The target is a cytoplasmic protein from Bifidobacterium, or possibly one domain of it, with this sequence: MPSYESGTELIDAIIRQGNKFISEFGDIPDQYWDTLQPDVDDRTPRQMLAYQLGWMNLLLEWEHAEEQGHVAAMPAEGYAWNRLGELYEHFYTTWQDVAPQQMIDTFHEQVNHICWMVTSFSQQELFEAGQRQWASSTQSSWPVWKWIHINTVAPFTTFRTKIRHWKRAMEQWDDLM

Our starting design is a minibinder of 63 residues: MKEEELIFALNRVEESYRDFVRYYKRVLKLLKNGKLKKTEIEKFINYSDTFFFNLAELADAIK

Predicted complex (target, then binder):
């Protein structure tokens, strides 16, 4: 049973969870965006956001390529599913020198683009399997809505928990100073 | 497949499994106390989906 009855419900979830997730970054001073709290996670705040930006951008690129009559390279051009560690390092490198506020602004832009993309799908295209080559390219062969969900709503939720834990760890660390 | 990429994929599965189990226990506690709300079920589903996504990625990686 799908988590949503319509594209509108999916869009509402993306916006709601996206806003909750990205709001956690607004009070992190720029100088700490590259500070690791290894007891919480092996990623910095910048890397957590870079991860989200990377997957959201790929999602948009997969659909765009197929709309142009091309076969999307899955998961990405130059990367196979057995090279995800390298792909994630590519995400981190892409954003390592970008100002935090620019990353936050880009996140909002990408969420808007994804929501617009969702509006362009019919009910059948979103919820039935086999509607897109890129969505059908793996053994799971998920419908489009599931690929959108797992690259937005789900990680927005789970990474919000991680960034909140990171901030609590930073408060304890800062108190010792 | 390089050993380091297999280790990476296995670590992602293990991390998301731990998160999934933690949230499953939270849901059970809330259910026993009569406090389970729809929003907590939605969070549990998101953790479950992340775990199964990482399993699917591993399966594709080892082919």

The binder meets the site mainly through two helices. The first lies against the target's stretch from Asn82 to Tyr88 and reaches its charged Arg43 and Lys162. The second runs along the target's helical surface from His149 to Thr161 and on to loops bearing Trp81, Thr138, Gln139 and Trp142. Every structure and outcome here is a computer's prediction, with nothing measured at the bench. Each variant makes its swaps in the working design, the best binder so far.

We begin with Tyr47Asp and Lys63Asn. The tyrosine rests on the target's Thr158 and hydrogen-bonds to its Thr161, while the lysine touches target Gln139. As long as these swaps are included, the binder is predicted to underperform the working design by a wide margin. It cannot be placed on the target with confidence. Trading a large ring for a short acid may be costly, though either swap could be responsible.

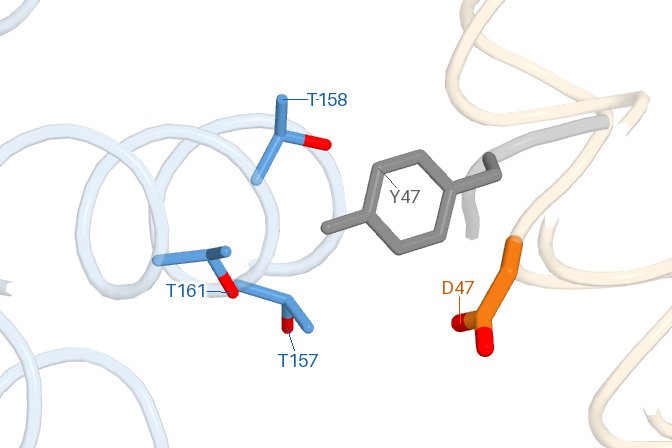
Tyr47Asp near target Thr157, Thr158 and Thr161, with the old side chain in gray, the new one in orange and target residues in blue. In every panel, a dashed line is a polar contact in that particular model; the description keeps to bonds found in a majority of the models.

Next come Arg12Leu and Glu57Phe. The arginine has no steady partner, and the glutamate lies against the target's Trp81 and Leu84. The modelled complex with this variant binds about as tightly as the working design, which we keep. The leucine only grazes target Tyr88, and the phenylalanine inherits the glutamate's neighbours, so the extra hydrophobic surface seems to find little new to cover.

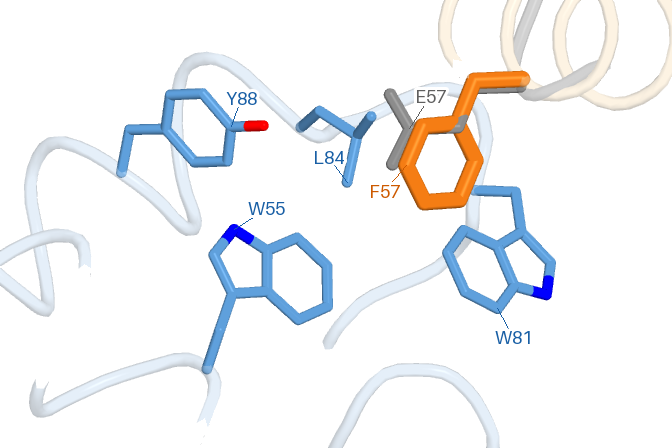
Glu57Phe among target Trp55, Trp81, Leu84 and Tyr88.

Now take Glu42Ser with Asp60Ser. The glutamate forms a salt bridge with target Arg16, and the aspartate sits against target Trp81 and Thr138. Assuming the binder acquires both serines, the complex is expected to be far less stable. No reliable arrangement emerges. Serine is short and neutral, so it may give up useful reach or charge at either position.

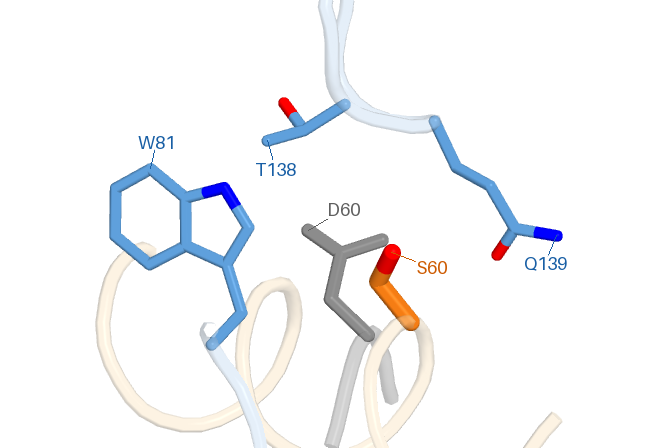
Asp60Ser beside target Trp81, Thr138 and Gln139.

Another variant pairs Asp60Ser with Asn46Met. The asparagine hydrogen-bonds to the target's His149 and Thr157 and touches its Ala154. With this pair included, the binder is predicted to fall short of the working design. Its placement is uncertain. Methionine cannot reproduce an amide's hydrogen bonds, a plausible cost, but we cannot separate that from the serine's effect.

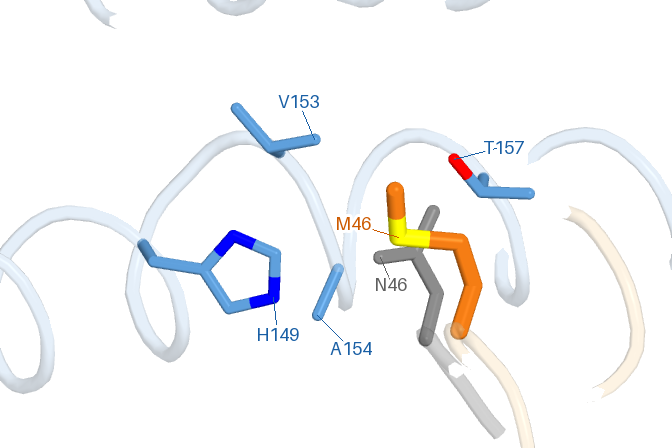
Asn46Met with target His149, Val153, Ala154 and Thr157.

Asp49Phe replaces an aspartate that leans on target His149 and hydrogen-bonds to it. The complex with this variant is computed to bind far less tightly than the working design. There is no dependable structure to inspect, but the ring cannot make that hydrogen bond and may also crowd the histidine.

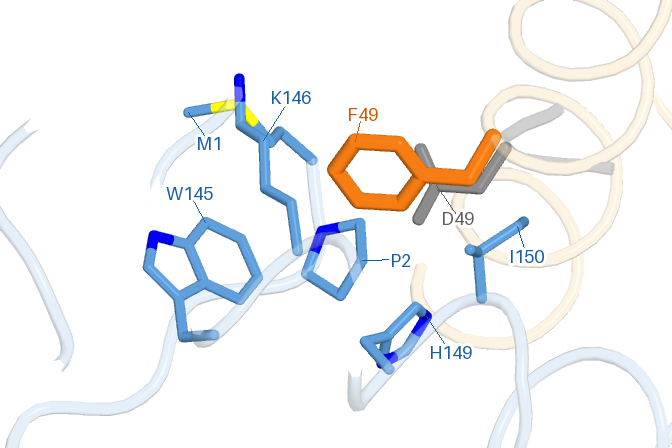
Asp49Phe near target Trp145, Lys146, His149 and Ile150.

Glu42Trp, on its own, changes the binder's salt-bridge partner for target Arg16. If the binder takes this swap, the predicted complex is less stable. The binder finds no convincing position. In this design, an acid facing the arginine probably serves better than a bulky neutral ring.

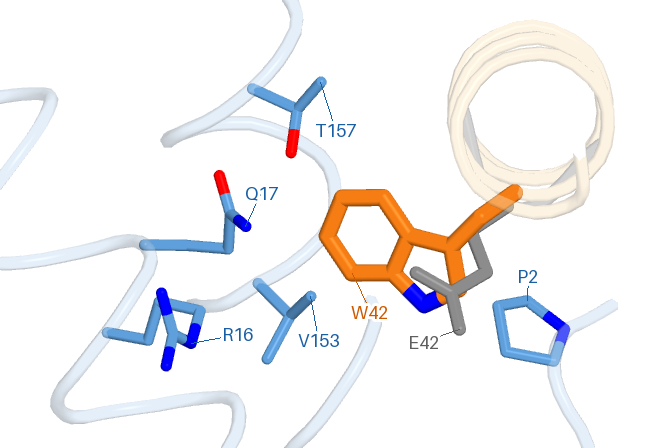
Glu42Trp near target Pro2, Arg16 and Gln17.

Consider Phe53Asp, where the original ring nestles against the target's Trp142 and Ile150. As long as it carries this swap, the binder is expected to trail the working design badly. Its location becomes unclear. The likely reason is that aspartate removes hydrophobic packing and puts a charge against nonpolar side chains, where shedding water is expensive.

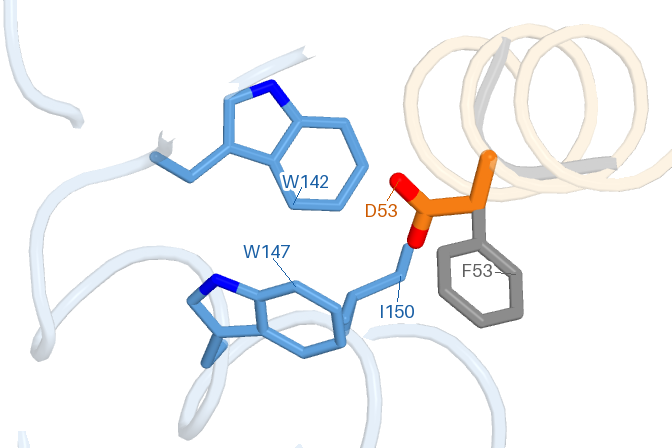
Phe53Asp, overlaid on the earlier design's pose, with target Trp142, Trp147 and Ile150.

Asp60Glu lengthens the acid that touches target Trp81 and Thr138 by one methylene group. The modelled complex with this variant binds far more tightly than the working design. Glutamate keeps those contacts and adds a hydrogen bond to the backbone of target Gln139. Since the charge is unchanged, the gain probably comes from reach. This variant becomes the working design.

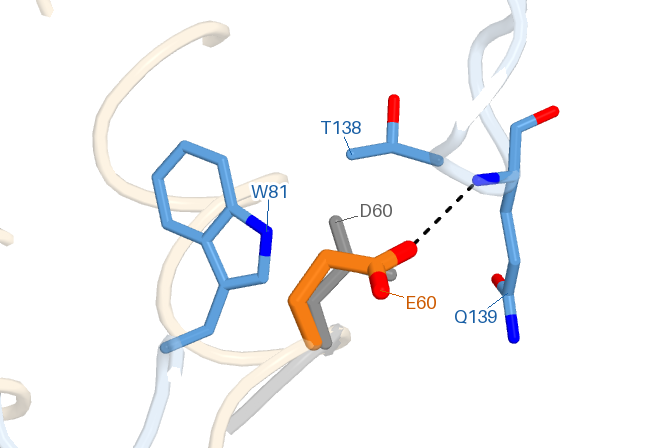
Asp60Glu beside target Trp81, Thr138 and Gln139.

On that background come Lys43Thr and Lys63Ser. The first lysine lies along target Thr157, and the second now just brushes target Gln139. Assuming the binder acquires both swaps, the complex is predicted to be much less stable. No trustworthy placement results. Shorter side chains may fail to span the gap, although such modest contacts hardly explain so large a drop.

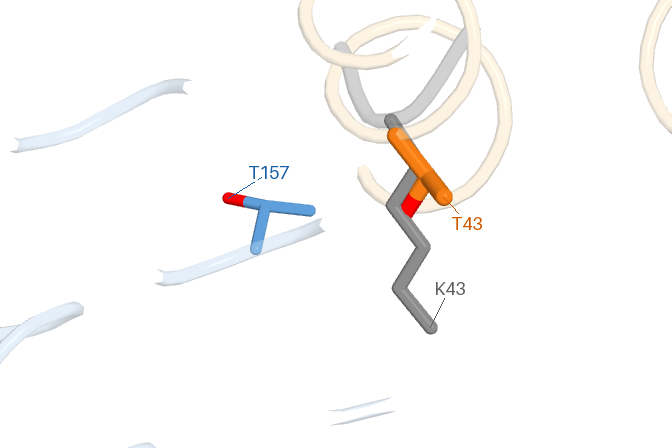
Lys43Thr, overlaid on the earlier design's pose, next to target Thr157.

At the binder's amino terminus, Met1Thr changes a residue resting on target Asn82. With this swap included, the binder is computed to lag far behind the working design. How it would sit is unresolved. Short, branched threonine may miss a surface that flexible methionine reaches, but the size of the loss is not obvious from that contact.

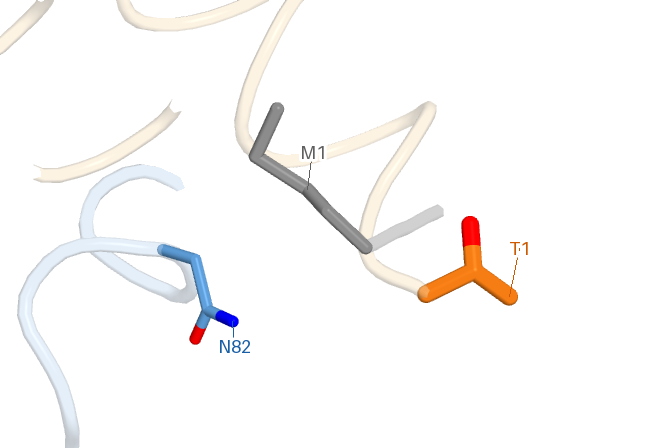
Met1Thr, overlaid on the earlier design's pose, next to target Asn82.

Now look at Thr50Asn with Phe52Glu. The threonine skims the target's Ile150, Ala154 and Thr158, and the phenylalanine has no consistent contact. The complex with this variant is predicted to bind more tightly than the working design. The asparagine settles against target Thr158, while the glutamate touches and hydrogen-bonds to target Trp142 and forms a salt bridge with target Lys146. Elsewhere, binder Phe53 gains target Trp55 and binder Glu57 hydrogen-bonds to target Tyr88, though binder Glu15 nears the like charge of target Asp42. The new polar pairings may explain the gain, but neither swap is tested alone. Both join Glu60 in the working design.

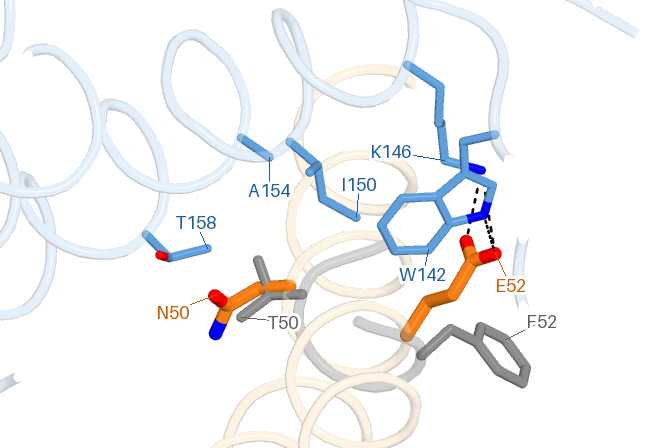
Thr50Asn and Phe52Glu with target Trp142, Lys146, Ile150, Ala154 and Thr158.

Tyr47Met and Ala56Val alter the tyrosine that engages target Thr158 and Thr161 and an alanine lying on target Trp142. Should the binder acquire them, the complex is expected to be less stable. Methionine still touches target Thr158 but loses the hydrogen bond to Thr161. Valine reaches target Thr138 as well as Trp142, while binder Ala59 loses its backbone hydrogen bond to target Gln139. The added packing apparently does not repay the missing bonds.

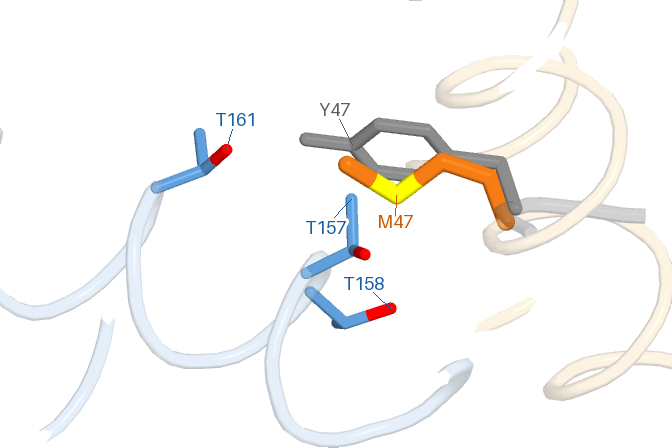
Tyr47Met near target Thr157, Thr158 and Thr161.

Glu42Trp returns, this time with Asn50Leu. By now the glutamate only grazes target Arg16, and the asparagine sits on target Thr158. As long as both are included, the binder is predicted to do far worse than the working design. The tryptophan and binder Ile45 meet target Pro2, and the leucine covers target Ala154, Pro155 and Thr158. However, binder Glu5 loses contact with target Asn82 and its bond to the Leu84 backbone, and binder Glu52 loses its hydrogen bond to target Trp142. The added bulk may shift the binder away from better interactions.

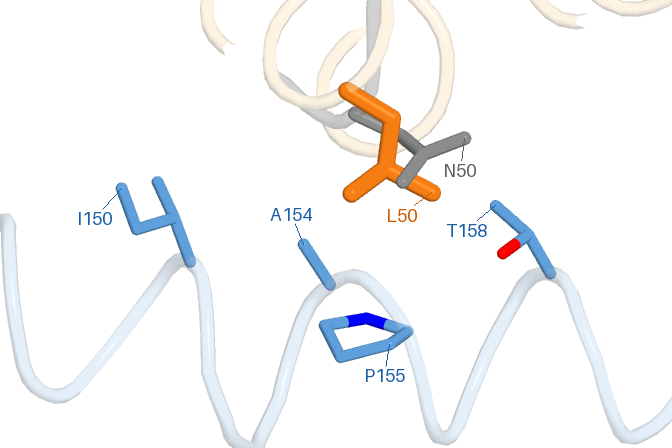
Asn50Leu among target Ile150, Ala154, Pro155 and Thr158.

Lys43Arg keeps the positive charge on a side chain lying against target Thr157. The computed complex with this variant binds about as tightly as the working design, so lysine stays. Arginine retains that contact and hydrogen-bonds to target Thr161, but also approaches target Arg160. The new bond and the repulsion may roughly cancel.

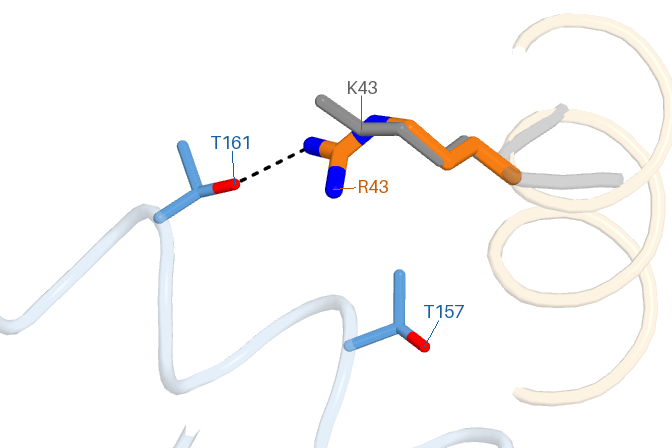
Lys43Arg beside target Thr157 and Thr161.

In the first helix we have Glu5Met. This glutamate fits against the target's Asn82, Arg83 and Gly85 and hydrogen-bonds to the backbone of its Leu84, Gly85 and Glu86, close to the negative charge of that last residue. Assuming the binder acquires methionine here, the predicted complex is far less stable. Only the contacts with target Asn82 and Arg83 survive, and binder Met1 leaves Asn82. The carboxylate probably caps exposed backbone NH groups at the start of a target helix, which methionine cannot do.

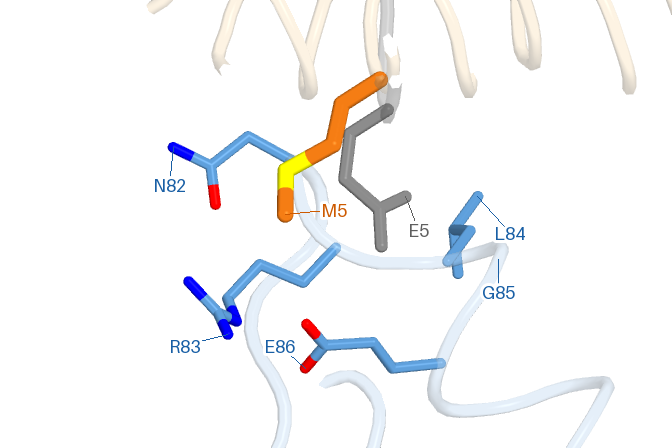
Glu5Met against the target stretch from Asn82 to Glu86.

Phe8Gln comes with Ala59Arg. The ring covers target Leu84, Gly85 and Tyr88, and the alanine makes a backbone hydrogen bond to target Gln139. With these swaps included, the binder is expected to track the working design closely, and neither is kept. Glutamine just brushes target Gly85, as arginine does target Gln139. Binder Glu5 slips off target Asn82, while binder Arg12 and Glu15 move away from the like charges of target Arg43 and Asp42. Reduced repulsion might offset the losses, but the contacts give no clear explanation.

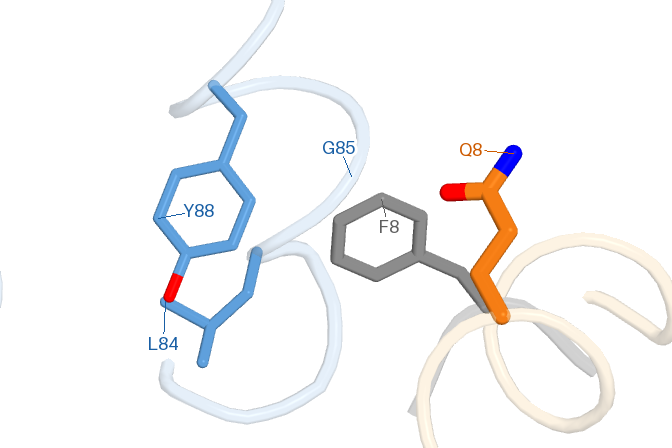
Phe8Gln near target Leu84, Gly85 and Tyr88.

Glu5Phe puts an aromatic ring in place of the acid bonded to the target's backbone from Leu84 to Glu86. The complex with this variant is modelled as binding much less tightly than the working design. The binder has no well-defined position. Like methionine, phenylalanine cannot replace those hydrogen bonds, which is the likely problem.

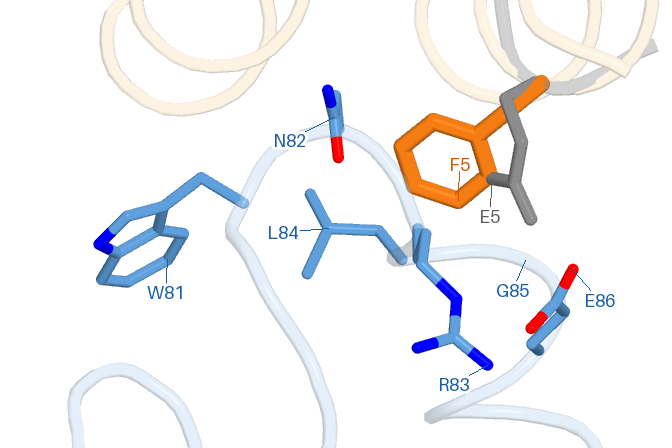
Glu5Phe, overlaid on the earlier design's pose, with target Trp81 through Glu86.

Glu5Gly removes that same backbone-binding side chain altogether. If the binder takes this swap, the complex is predicted to be far less stable. Glycine makes only glancing contact with target Asn82, and a new hydrogen bond from binder Asn50 to the backbone of target Ala154 does not compensate. Glycine may also loosen the helix, but the missing carboxylate is what all three replacements share.

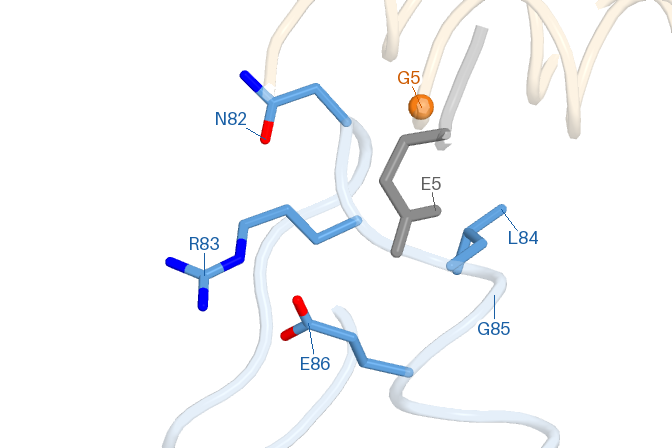
Glu5Gly against the target stretch from Asn82 to Glu86.

The best design overall carries Thr50Asn, Phe52Glu and Asp60Glu, and is predicted to bind far better than the start: MKEEELIFALNRVEESYRDFVRYYKRVLKLLKNGKLKKTEIEKFINYSDNFEFNLAELAEAIK

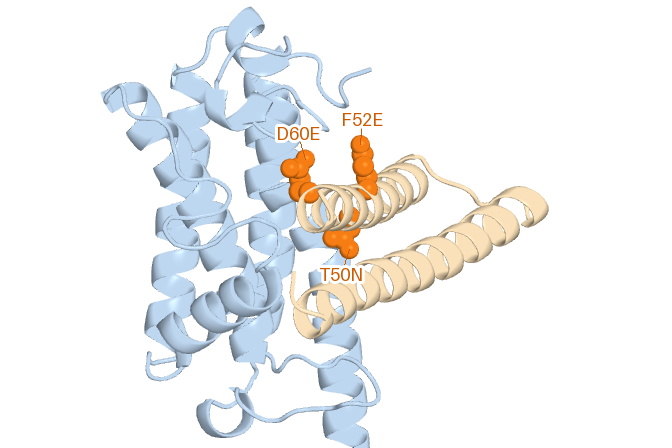
The whole final complex, with the target in pale blue, the binder in pale orange and the side chains that differ from the start as orange spheres.

So what does this target want? The predictions favor well-placed acids around a hydrophobic contact. On the binder, that means glutamate at 5 for the target's backbone from Leu84 to Glu86, glutamate at 60 to reach the backbone of target Gln139, aspartate at 49 for target His149, and a nonpolar ring at 53 against target Trp55, Trp142 and Ile150. Single swaps also favor methionine over threonine at 1 and, in the starting design, glutamate over tryptophan at 42.

With less certainty, because the swaps come in pairs, the predictions favor binder Asn50 together with Glu52, the latter facing target Trp142 and Lys146. They also lean toward keeping the binder's hydrogen-bonding Asn46 and Tyr47, and a long side chain at 43, where lysine and arginine do about equally well. Binder positions 8, 12, 57 and 59 tolerate the pairs tried. What the predictions discourage is putting an acid in place of the ring at 53, stripping away a side chain that bonds to the target's backbone, and trading hydrogen bonds for hydrophobic bulk, even when that bulk finds new surface to touch.